Engineer: How does a binder cover an oily stretch of helices while also satisfying the charged and amide side chains scattered around it? That is the problem at this site on a SKP1-like protein from flowering plants.

The target is: MSTEAKKITLKSSDDELFEVDEVVALESETIKFLIEDKCADNPETVVPIPNVTSDILAKVIEYCKKHVEASAGGADKSATEKSLKDWDAEFVKVDQATLFDLILAANYLNIKNLLDLTCQCVADMIKGKSPEEIRRTFNITNDFTPEEEAEVRKENQWAFE

The starting minibinder is: SRLEEMVEELEEMKRRGASREELREMAKKLMKEMVYYVLKYPEEVDFDELKEYLYKLADVVNNQ

Backbone model:
Amino acid sequence: MSTEAKKITLKSSDDELFEVDEVVALESETIKFLIEDKCADNPETVVPIPNVTSDILAKVIEYCKKHVEASAGGADKSATEKSLKDWDAEFVKVDQATLFDLILAANYLNIKNLLDLTCQCVADMIKGKSPEEIRRTFNITNDFTPEEEAEVRKENQWAFE
Amino acid sequence: SRLEEMVEELEEMKRRGASREELREMAKKLMKEMVYYVLKYPEEVDFDELKEYLYKLADVVNNQ
Repeated sequence: MSTEAKKITLKSSDDELFEVDEVVALESETIKFLIEDKCADNPETVVPIPNVTSDILAKVIEYCKKHVEASAGGADKSATEKSLKDWDAEFVKVDQATLFDLILAANYLNIKNLLDLTCQCVADMIKGKSPEEIRRTFNITNDFTPEEEAEVRKENQWAFE
Repeated sequence: SRLEEMVEELEEMKRRGASREELREMAKKLMKEMVYYVLKYPEEVDFDELKEYLYKLADVVNNQ
């Protein structure tokens, strides 16, 4: 097998193995550090990712692959950025549980653009929605205390004389 | 602020030795509560601040 990029094997928290190109894995500063620390004597070792399940790690790898591809394209930065932005928008069309898992994974793996994307997605998804709509969507069972409710009612106290 | 209290709740759990899995589940619950709080009290916390608090919760879970 000639011409293949160097491969790194990642192990998810639930013990699934993922073989990825090293350039894709290096989108994560955490994986980069682990490769340098664990692979000082053997670059073929398995790199464990203890905080990310296989389902979420697969999505992270998909994101990193797409962004590596976009960087390599290079010919028209404006068109490539628009296409990548559209792709990112589709990438985050996931349920809320997955979105929060991606936030935690992006933070752990120190993939800044993915972390920014996923946190912004949370902010965007709630814009224009009522608190009751979000409470039902996220299945939030804890409401405000009577003290917190009283603070909201004091809105008319903002008009000082 | 209430959001700072939520971060402190998770930090206290961590100091008391909660497992990483327990911290992850609590962090996800708190993320939902922060979203709800921002909608209920938009004058206190805006959406850009929400993003910063989401980062803080993730840091508590992931930093050793």

Analyst: Every verdict on binding comes from a computed structure, and neither is measured. The binder's second helix lies along target Phe100, Leu104 and Phe138, while its third meets target Asn107, Asp116 and Cys119. Each trial starts from the baseline, the best design so far.

Engineer: Are the binder swaps Arg2 to His, Phe47 to Met and Asn62 to Val neutral together?

Analyst: No, they are predicted to be very detrimental, with no reliable placement on the target. Binder Arg2 has no lasting contact, but Phe47 rests against target Ile126 and Lys127, and Asn62 hydrogen-bonds to target Asn107 and the Leu104 backbone. Valine cannot make those bonds, though the blame cannot be pinned on one swap.

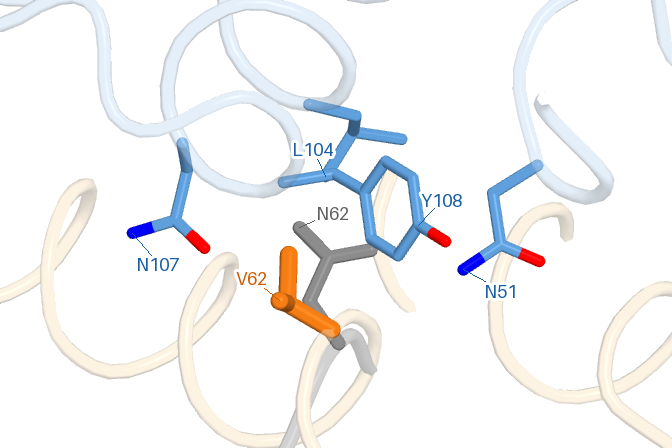
Asn62 to Val on the earlier pose, with the old side chain gray, the new one orange, and target Asn51, Leu104, Asn107 and Tyr108 blue. Each close-up shows one of several predicted models, with close polar atoms joined by dashes; the text follows the consensus of the predictions, so the two can differ.

Engineer: Should Lys40 to Glu, Leu54 to Phe and Asn62 to Asp bind worse than the baseline?

Analyst: Yes, far worse in the prediction, which finds no convincing complex. Binder Lys40 only grazes target Pro131, whereas Leu54 sits against target Cys119 and Val122, where phenylalanine might crowd. Aspartate at 62 also cannot donate a hydrogen bond as asparagine does. Either could contribute.

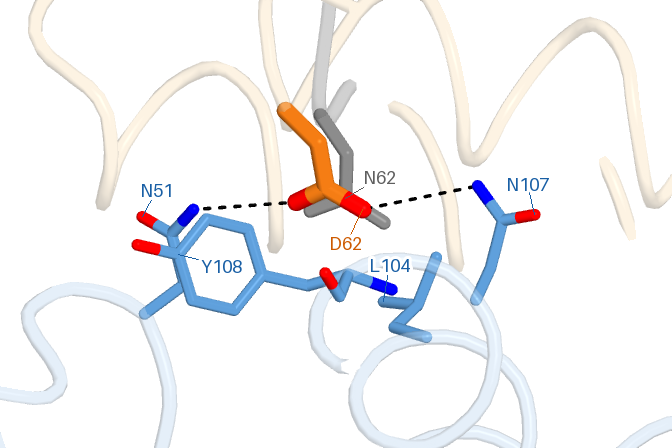
Asn62 to Asp beside target Leu104, Asn107 and Tyr108.

Engineer: Would Tyr41 to His be a step backward?

Analyst: No, predicted binding stands still. Neither ring keeps contact with the target from this binder loop. A few contacts elsewhere drop out, including binder Tyr36 with target Pro131, at no evident cost.

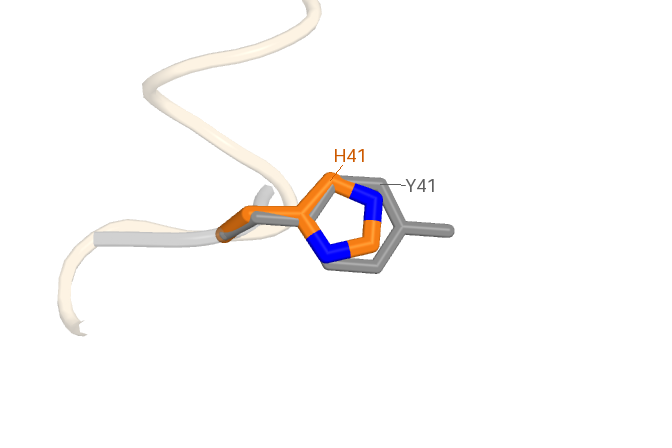
Tyr41 to His on the new pose, with no target residue close enough to draw.

Engineer: How does Arg24 to Lys compare with the baseline in affinity?

Analyst: The predicted affinity matches closely. On the second helix, arginine forms a salt bridge with target Asp101 and a hydrogen bond to the target's Asn51 backbone. Lysine loses both but still leans on target Leu104, suggesting those polar links add little here.

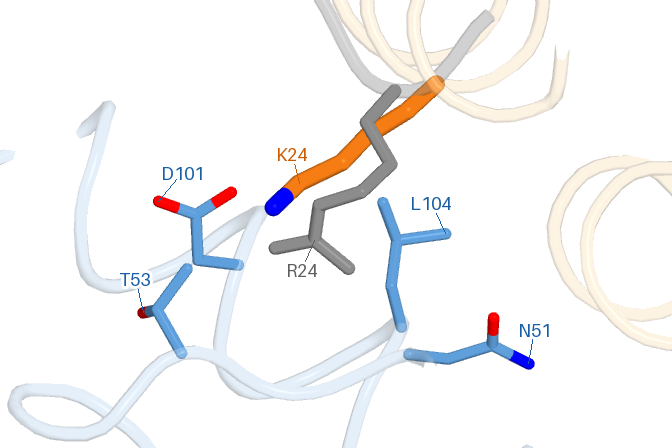
Arg24 to Lys near target Asn51, Asp101 and Leu104.

Engineer: Would Tyr36 to Ile compromise the binder's hold?

Analyst: Unlikely; the modelled hold stays about the same. This second-helix position keeps target Ile140 and trades Pro131 and Arg135 for Phe144, so one set of contacts may substitute for another.

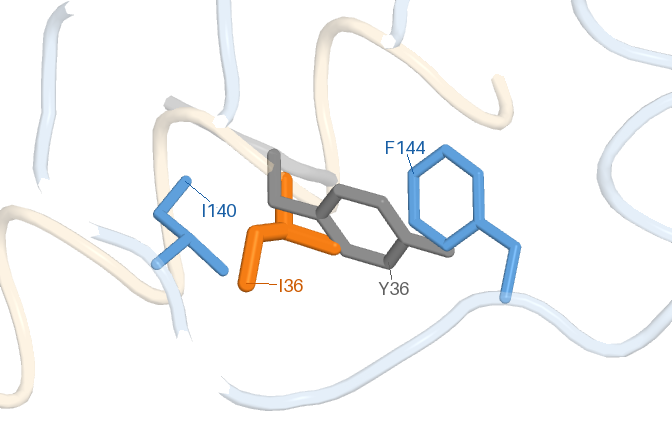
Tyr36 to Ile on the new pose, near target Ile140 and Phe144.

Engineer: Is combining Arg24 to Lys, Asp59 to Asn and Asn62 to Val neutral?

Analyst: No, predicted binding is far worse, and the binder's placement becomes uncertain. Lys24 alone is tolerated, which points toward the third-helix swaps. Binder Asp59 and Asn62 both hydrogen-bond to target Asn107, so changing them together plausibly disrupts that polar anchor.

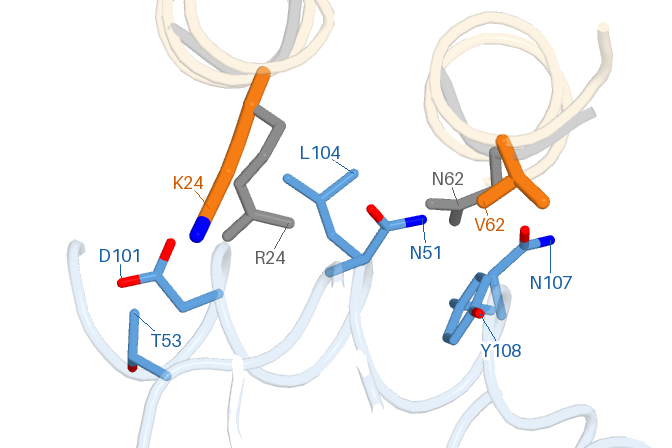
Asn62 to Val and Arg24 to Lys on the earlier pose, near target Asp101, Leu104 and Asn107.

Engineer: Should Lys32 to Arg bind worse than the baseline?

Analyst: No, it is expected to bind about the same. Arginine keeps a long, positive side chain on the second helix, still touching target Phe100 and Ile140, though no longer Phe138.

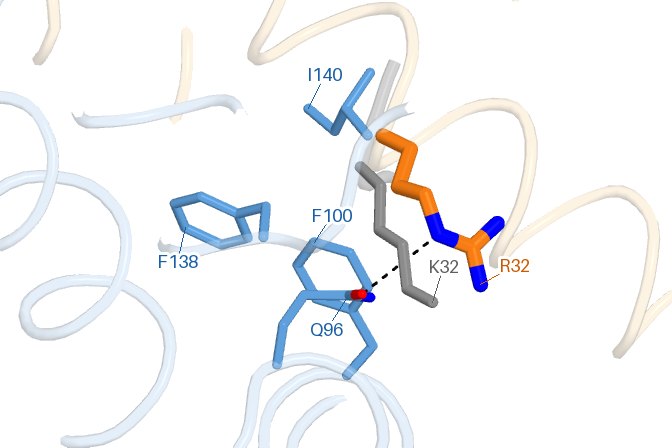
Lys32 to Arg among target Gln96, Phe100, Phe138 and Ile140.

Engineer: Would Ala58 to Asn set the binder back?

Analyst: Yes, predicted binding worsens sharply, leaving no trustworthy bound arrangement. The alanine methyl on the third helix sits against target Asn107. I infer that the helices approach too closely there for a larger side chain.

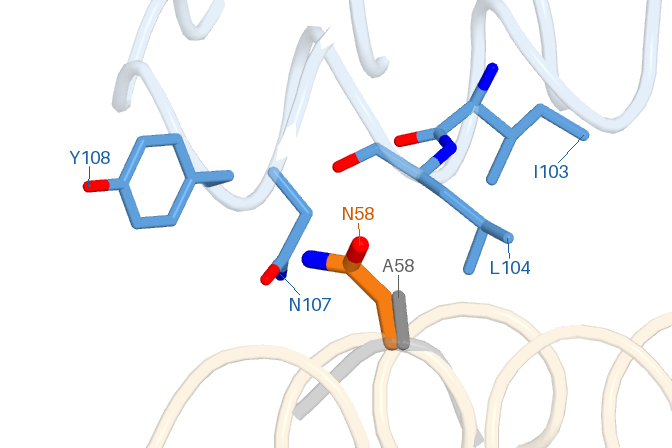
Ala58 to Asn on the earlier pose, near target Ile103, Leu104 and Asn107.

Engineer: How does a variant with Tyr55 to Asn, Ala58 to Val and Asn62 to Glu compare?

Analyst: It falls far short in predicted affinity and cannot be placed reliably. Binder Tyr55 normally covers target Leu115 and Cys119 and hydrogen-bonds to Asp116. This trial removes that ring, adds bulk at 58 and puts a charge at 62, so the causes are entangled.

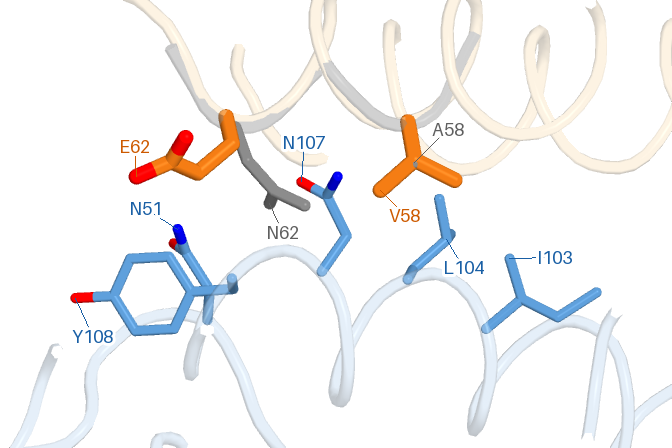
Asn62 to Glu and Ala58 to Val on the earlier pose, near target Leu104, Asn107 and Tyr108.

Engineer: Would Met31 to Ala loosen the hold?

Analyst: Yes, the computed hold weakens. Methionine reaches from the second helix to target Phe100 and Leu104, while alanine reaches only Phe100, probably leaving oily surface less well covered. Binder Arg24 also loses its bond to target Asn51.

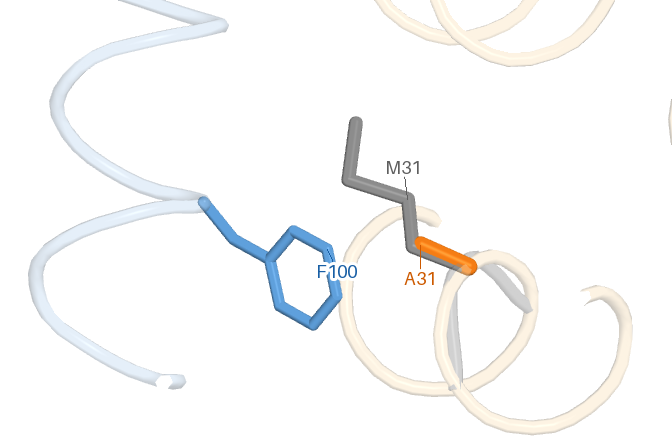
Met31 to Ala on the new pose, beside target Phe100.

Engineer: Is Tyr55 to Asp neutral for binding?

Analyst: No, it is predicted to be severely detrimental, with no dependable pose. Aspartate lacks the ring that covers target Leu115 and Cys119, and would bring a negative charge near target Asp116. Lost packing and repulsion are both plausible causes.

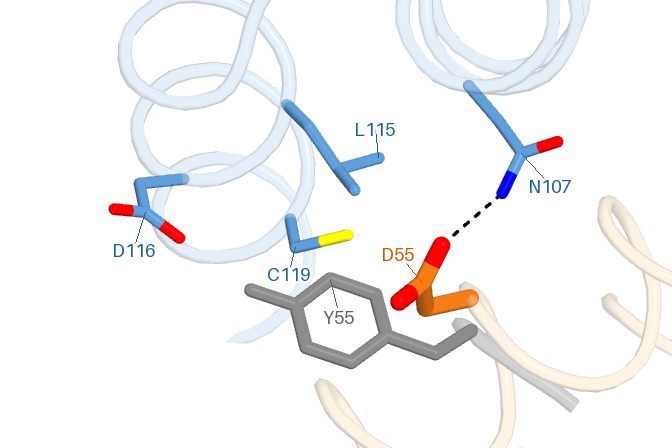
Tyr55 to Asp near target Leu115, Asp116 and Cys119.

Engineer: Should Val35 to Tyr bind worse than the baseline, which is still the starting design?

Analyst: No, it is predicted to bind better, and becomes the baseline. Tyrosine on the second helix keeps valine's contacts with target Ile126 and Phe138, adds Val122 and Ile140, and hydrogen-bonds to Gln96. The ring appears to fill spare room. The binder also shifts: its Val61 meets target Leu104, while its Lys28 gives up target Leu104 and the Asp101 salt bridge.

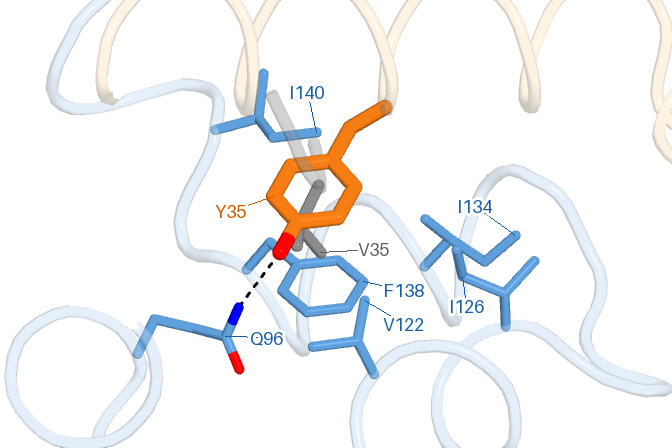
Val35 to Tyr among target Gln96, Val122, Ile126, Phe138 and Ile140.

Engineer: Would Val38 to Ile be a step backward from there?

Analyst: No, the prediction is more like standing still. Both side chains touch target Ile126 from the second helix, and the extra carbon finds no new partner. Valine stays.

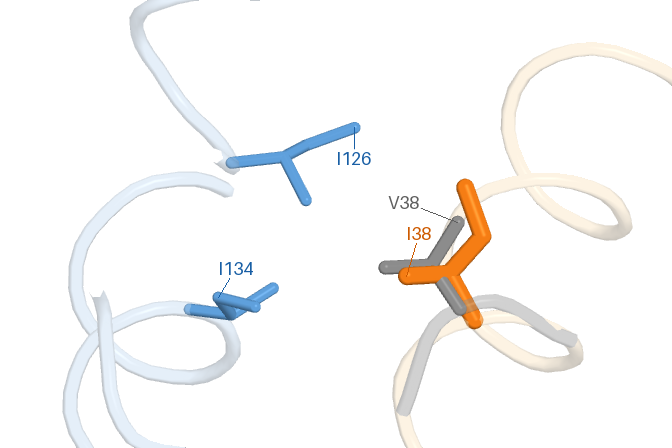
Val38 to Ile near target Ile126 and Ile134.

Engineer: How does Arg20 to Tyr compare in affinity?

Analyst: It outperforms the baseline in the prediction and is carried forward. Early in the second helix, arginine simply rests against target Asn51 in the current pose. Tyrosine keeps that contact and adds a hydrogen bond to the same loop residue's backbone, which may explain the gain.

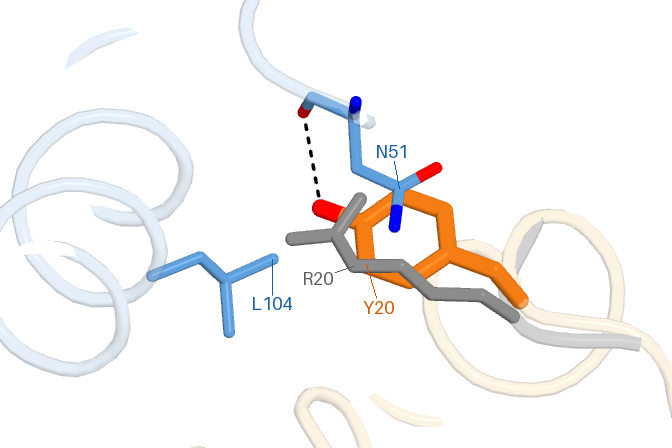
Arg20 to Tyr on the new pose, near target Asn51 and Leu104.

Engineer: Would Ala58 to Gln compromise the hold?

Analyst: Yes, the predicted hold is much poorer, and no credible complex emerges. Glutamine is longer and more flexible than asparagine, yet fares similarly. That supports the idea of little room beside target Asn107, though burying an amide could also be costly.

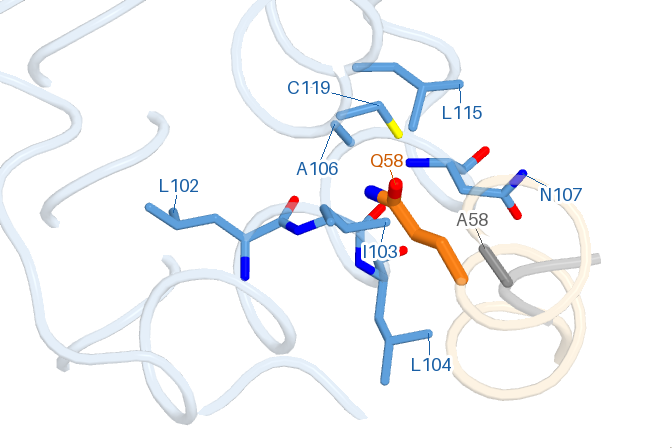
Ala58 to Gln on the earlier pose, near target Ile103, Asn107 and Leu115.

Engineer: Is Glu43 to Trp a neutral swap?

Analyst: No, it is detrimental to predicted binding. Glutamate in the binder's loop lies against target Trp158, whereas tryptophan finds no lasting partner. Placing one aromatic residue near another does not guarantee that they stack.

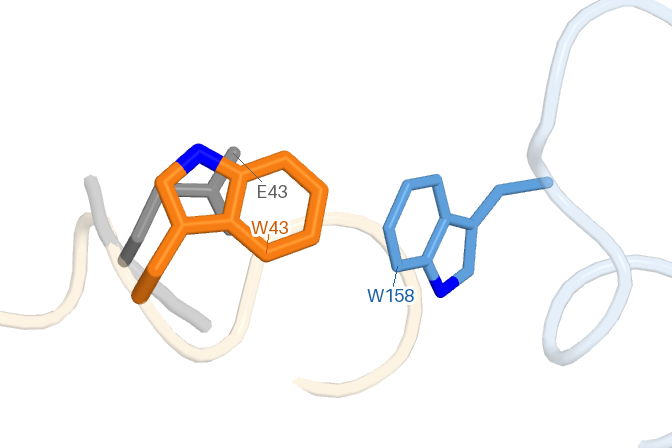
Glu43 to Trp on the new pose, with target Trp158.

Engineer: Should Arg24 to Ile, Lys28 to Ile and Leu57 to Tyr bind worse than the baseline?

Analyst: Yes, the computed binding is far worse. Binder Ile24 loses the salt bridge to target Asp101 and only brushes Leu104, and binder Ile28 loses target Phe100. Binder Tyr57 newly reaches target Leu104, but Tyr20 loses its bond to target Asn51. Branched isoleucines may lack the necessary reach. The salt bridge alone is a doubtful explanation, since Lys24 does without it in the earlier trial.

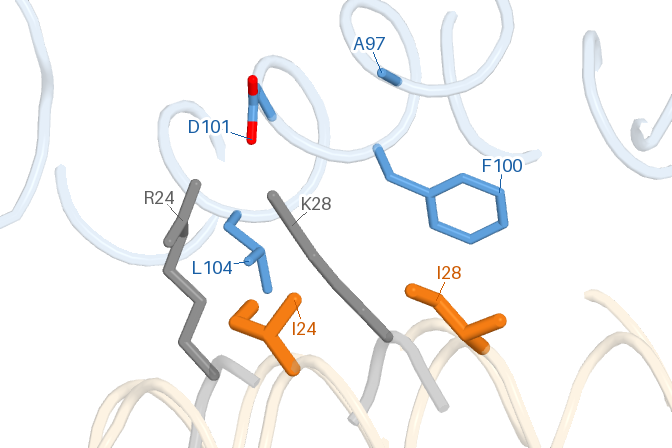
Arg24 to Ile and Lys28 to Ile near target Phe100, Asp101 and Leu104.

Engineer: Would Leu39 to Tyr, Lys51 to Ile and Gln64 to Arg be a step backward?

Analyst: No, a predicted step forward, and all three are kept. Binder Tyr39 retains target Pro131 and trades Ile134 for Arg135. On the third helix, Ile51 gives up a hydrogen bond to target Gln120 but stays against Ala123, a suitably nonpolar partner. The binder's terminal Arg64 reaches target Asn107, where glutamine makes no lasting contact. Their individual contributions are unresolved.

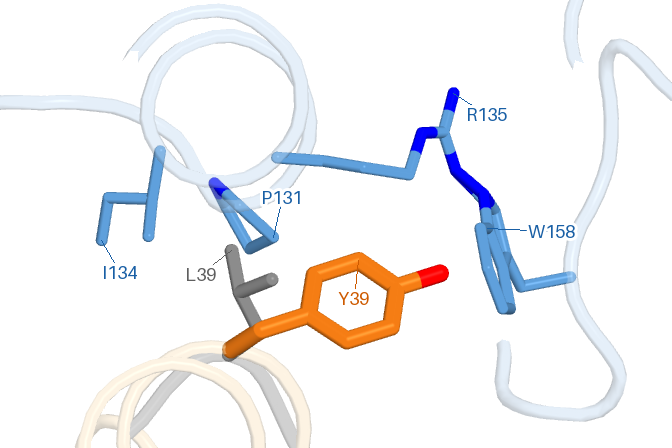
Leu39 to Tyr on the new pose, near target Pro131, Ile134 and Arg135.

Engineer: Which design is best overall?

Analyst: The one carrying Tyr20, Tyr35, Tyr39, Ile51 and Arg64. It is predicted to bind far better than the start, with a confidently modelled interface, although Tyr35 now retains only target Ile126 and Phe138.

Its sequence is: SRLEEMVEELEEMKRRGASYEELREMAKKLMKEMYYYVYKYPEEVDFDELIEYLYKLADVVNNR

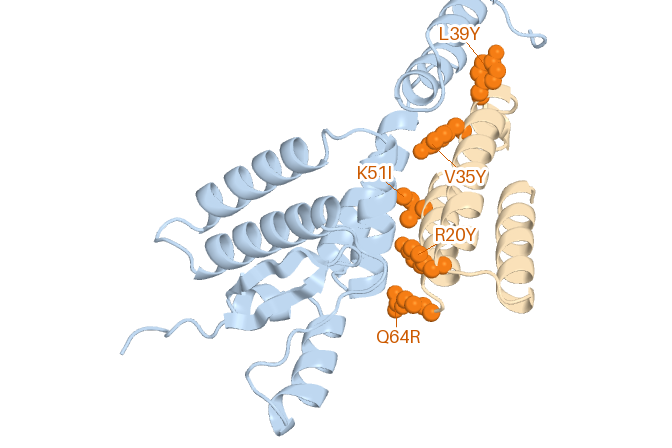
The final complex, with the target pale blue, the binder pale orange and side chains that differ from the start as orange spheres.

Engineer: What does this target want from a binder?

Analyst: On the binder's second helix, the predictions favor reach: tyrosine at 35 against target Ile126 and Phe138, tyrosine at 20 by target Asn51, and methionine over alanine at 31 against target Phe100. Long side chains at 24 and 28 probably help, while 32, 36, 38 and loop position 41 tolerate the swaps tried. Tyr39, Ile51 and Arg64 are favored as a set.

On the third helix, they favor keeping Tyr55 by target Leu115 and Asp116, a small Ala58, and probably the hydrogen bonds from Asp59 and Asn62 to target Asn107, though those two change only alongside other swaps. They argue against amides at binder position 58, aspartate at 55 and tryptophan at 43.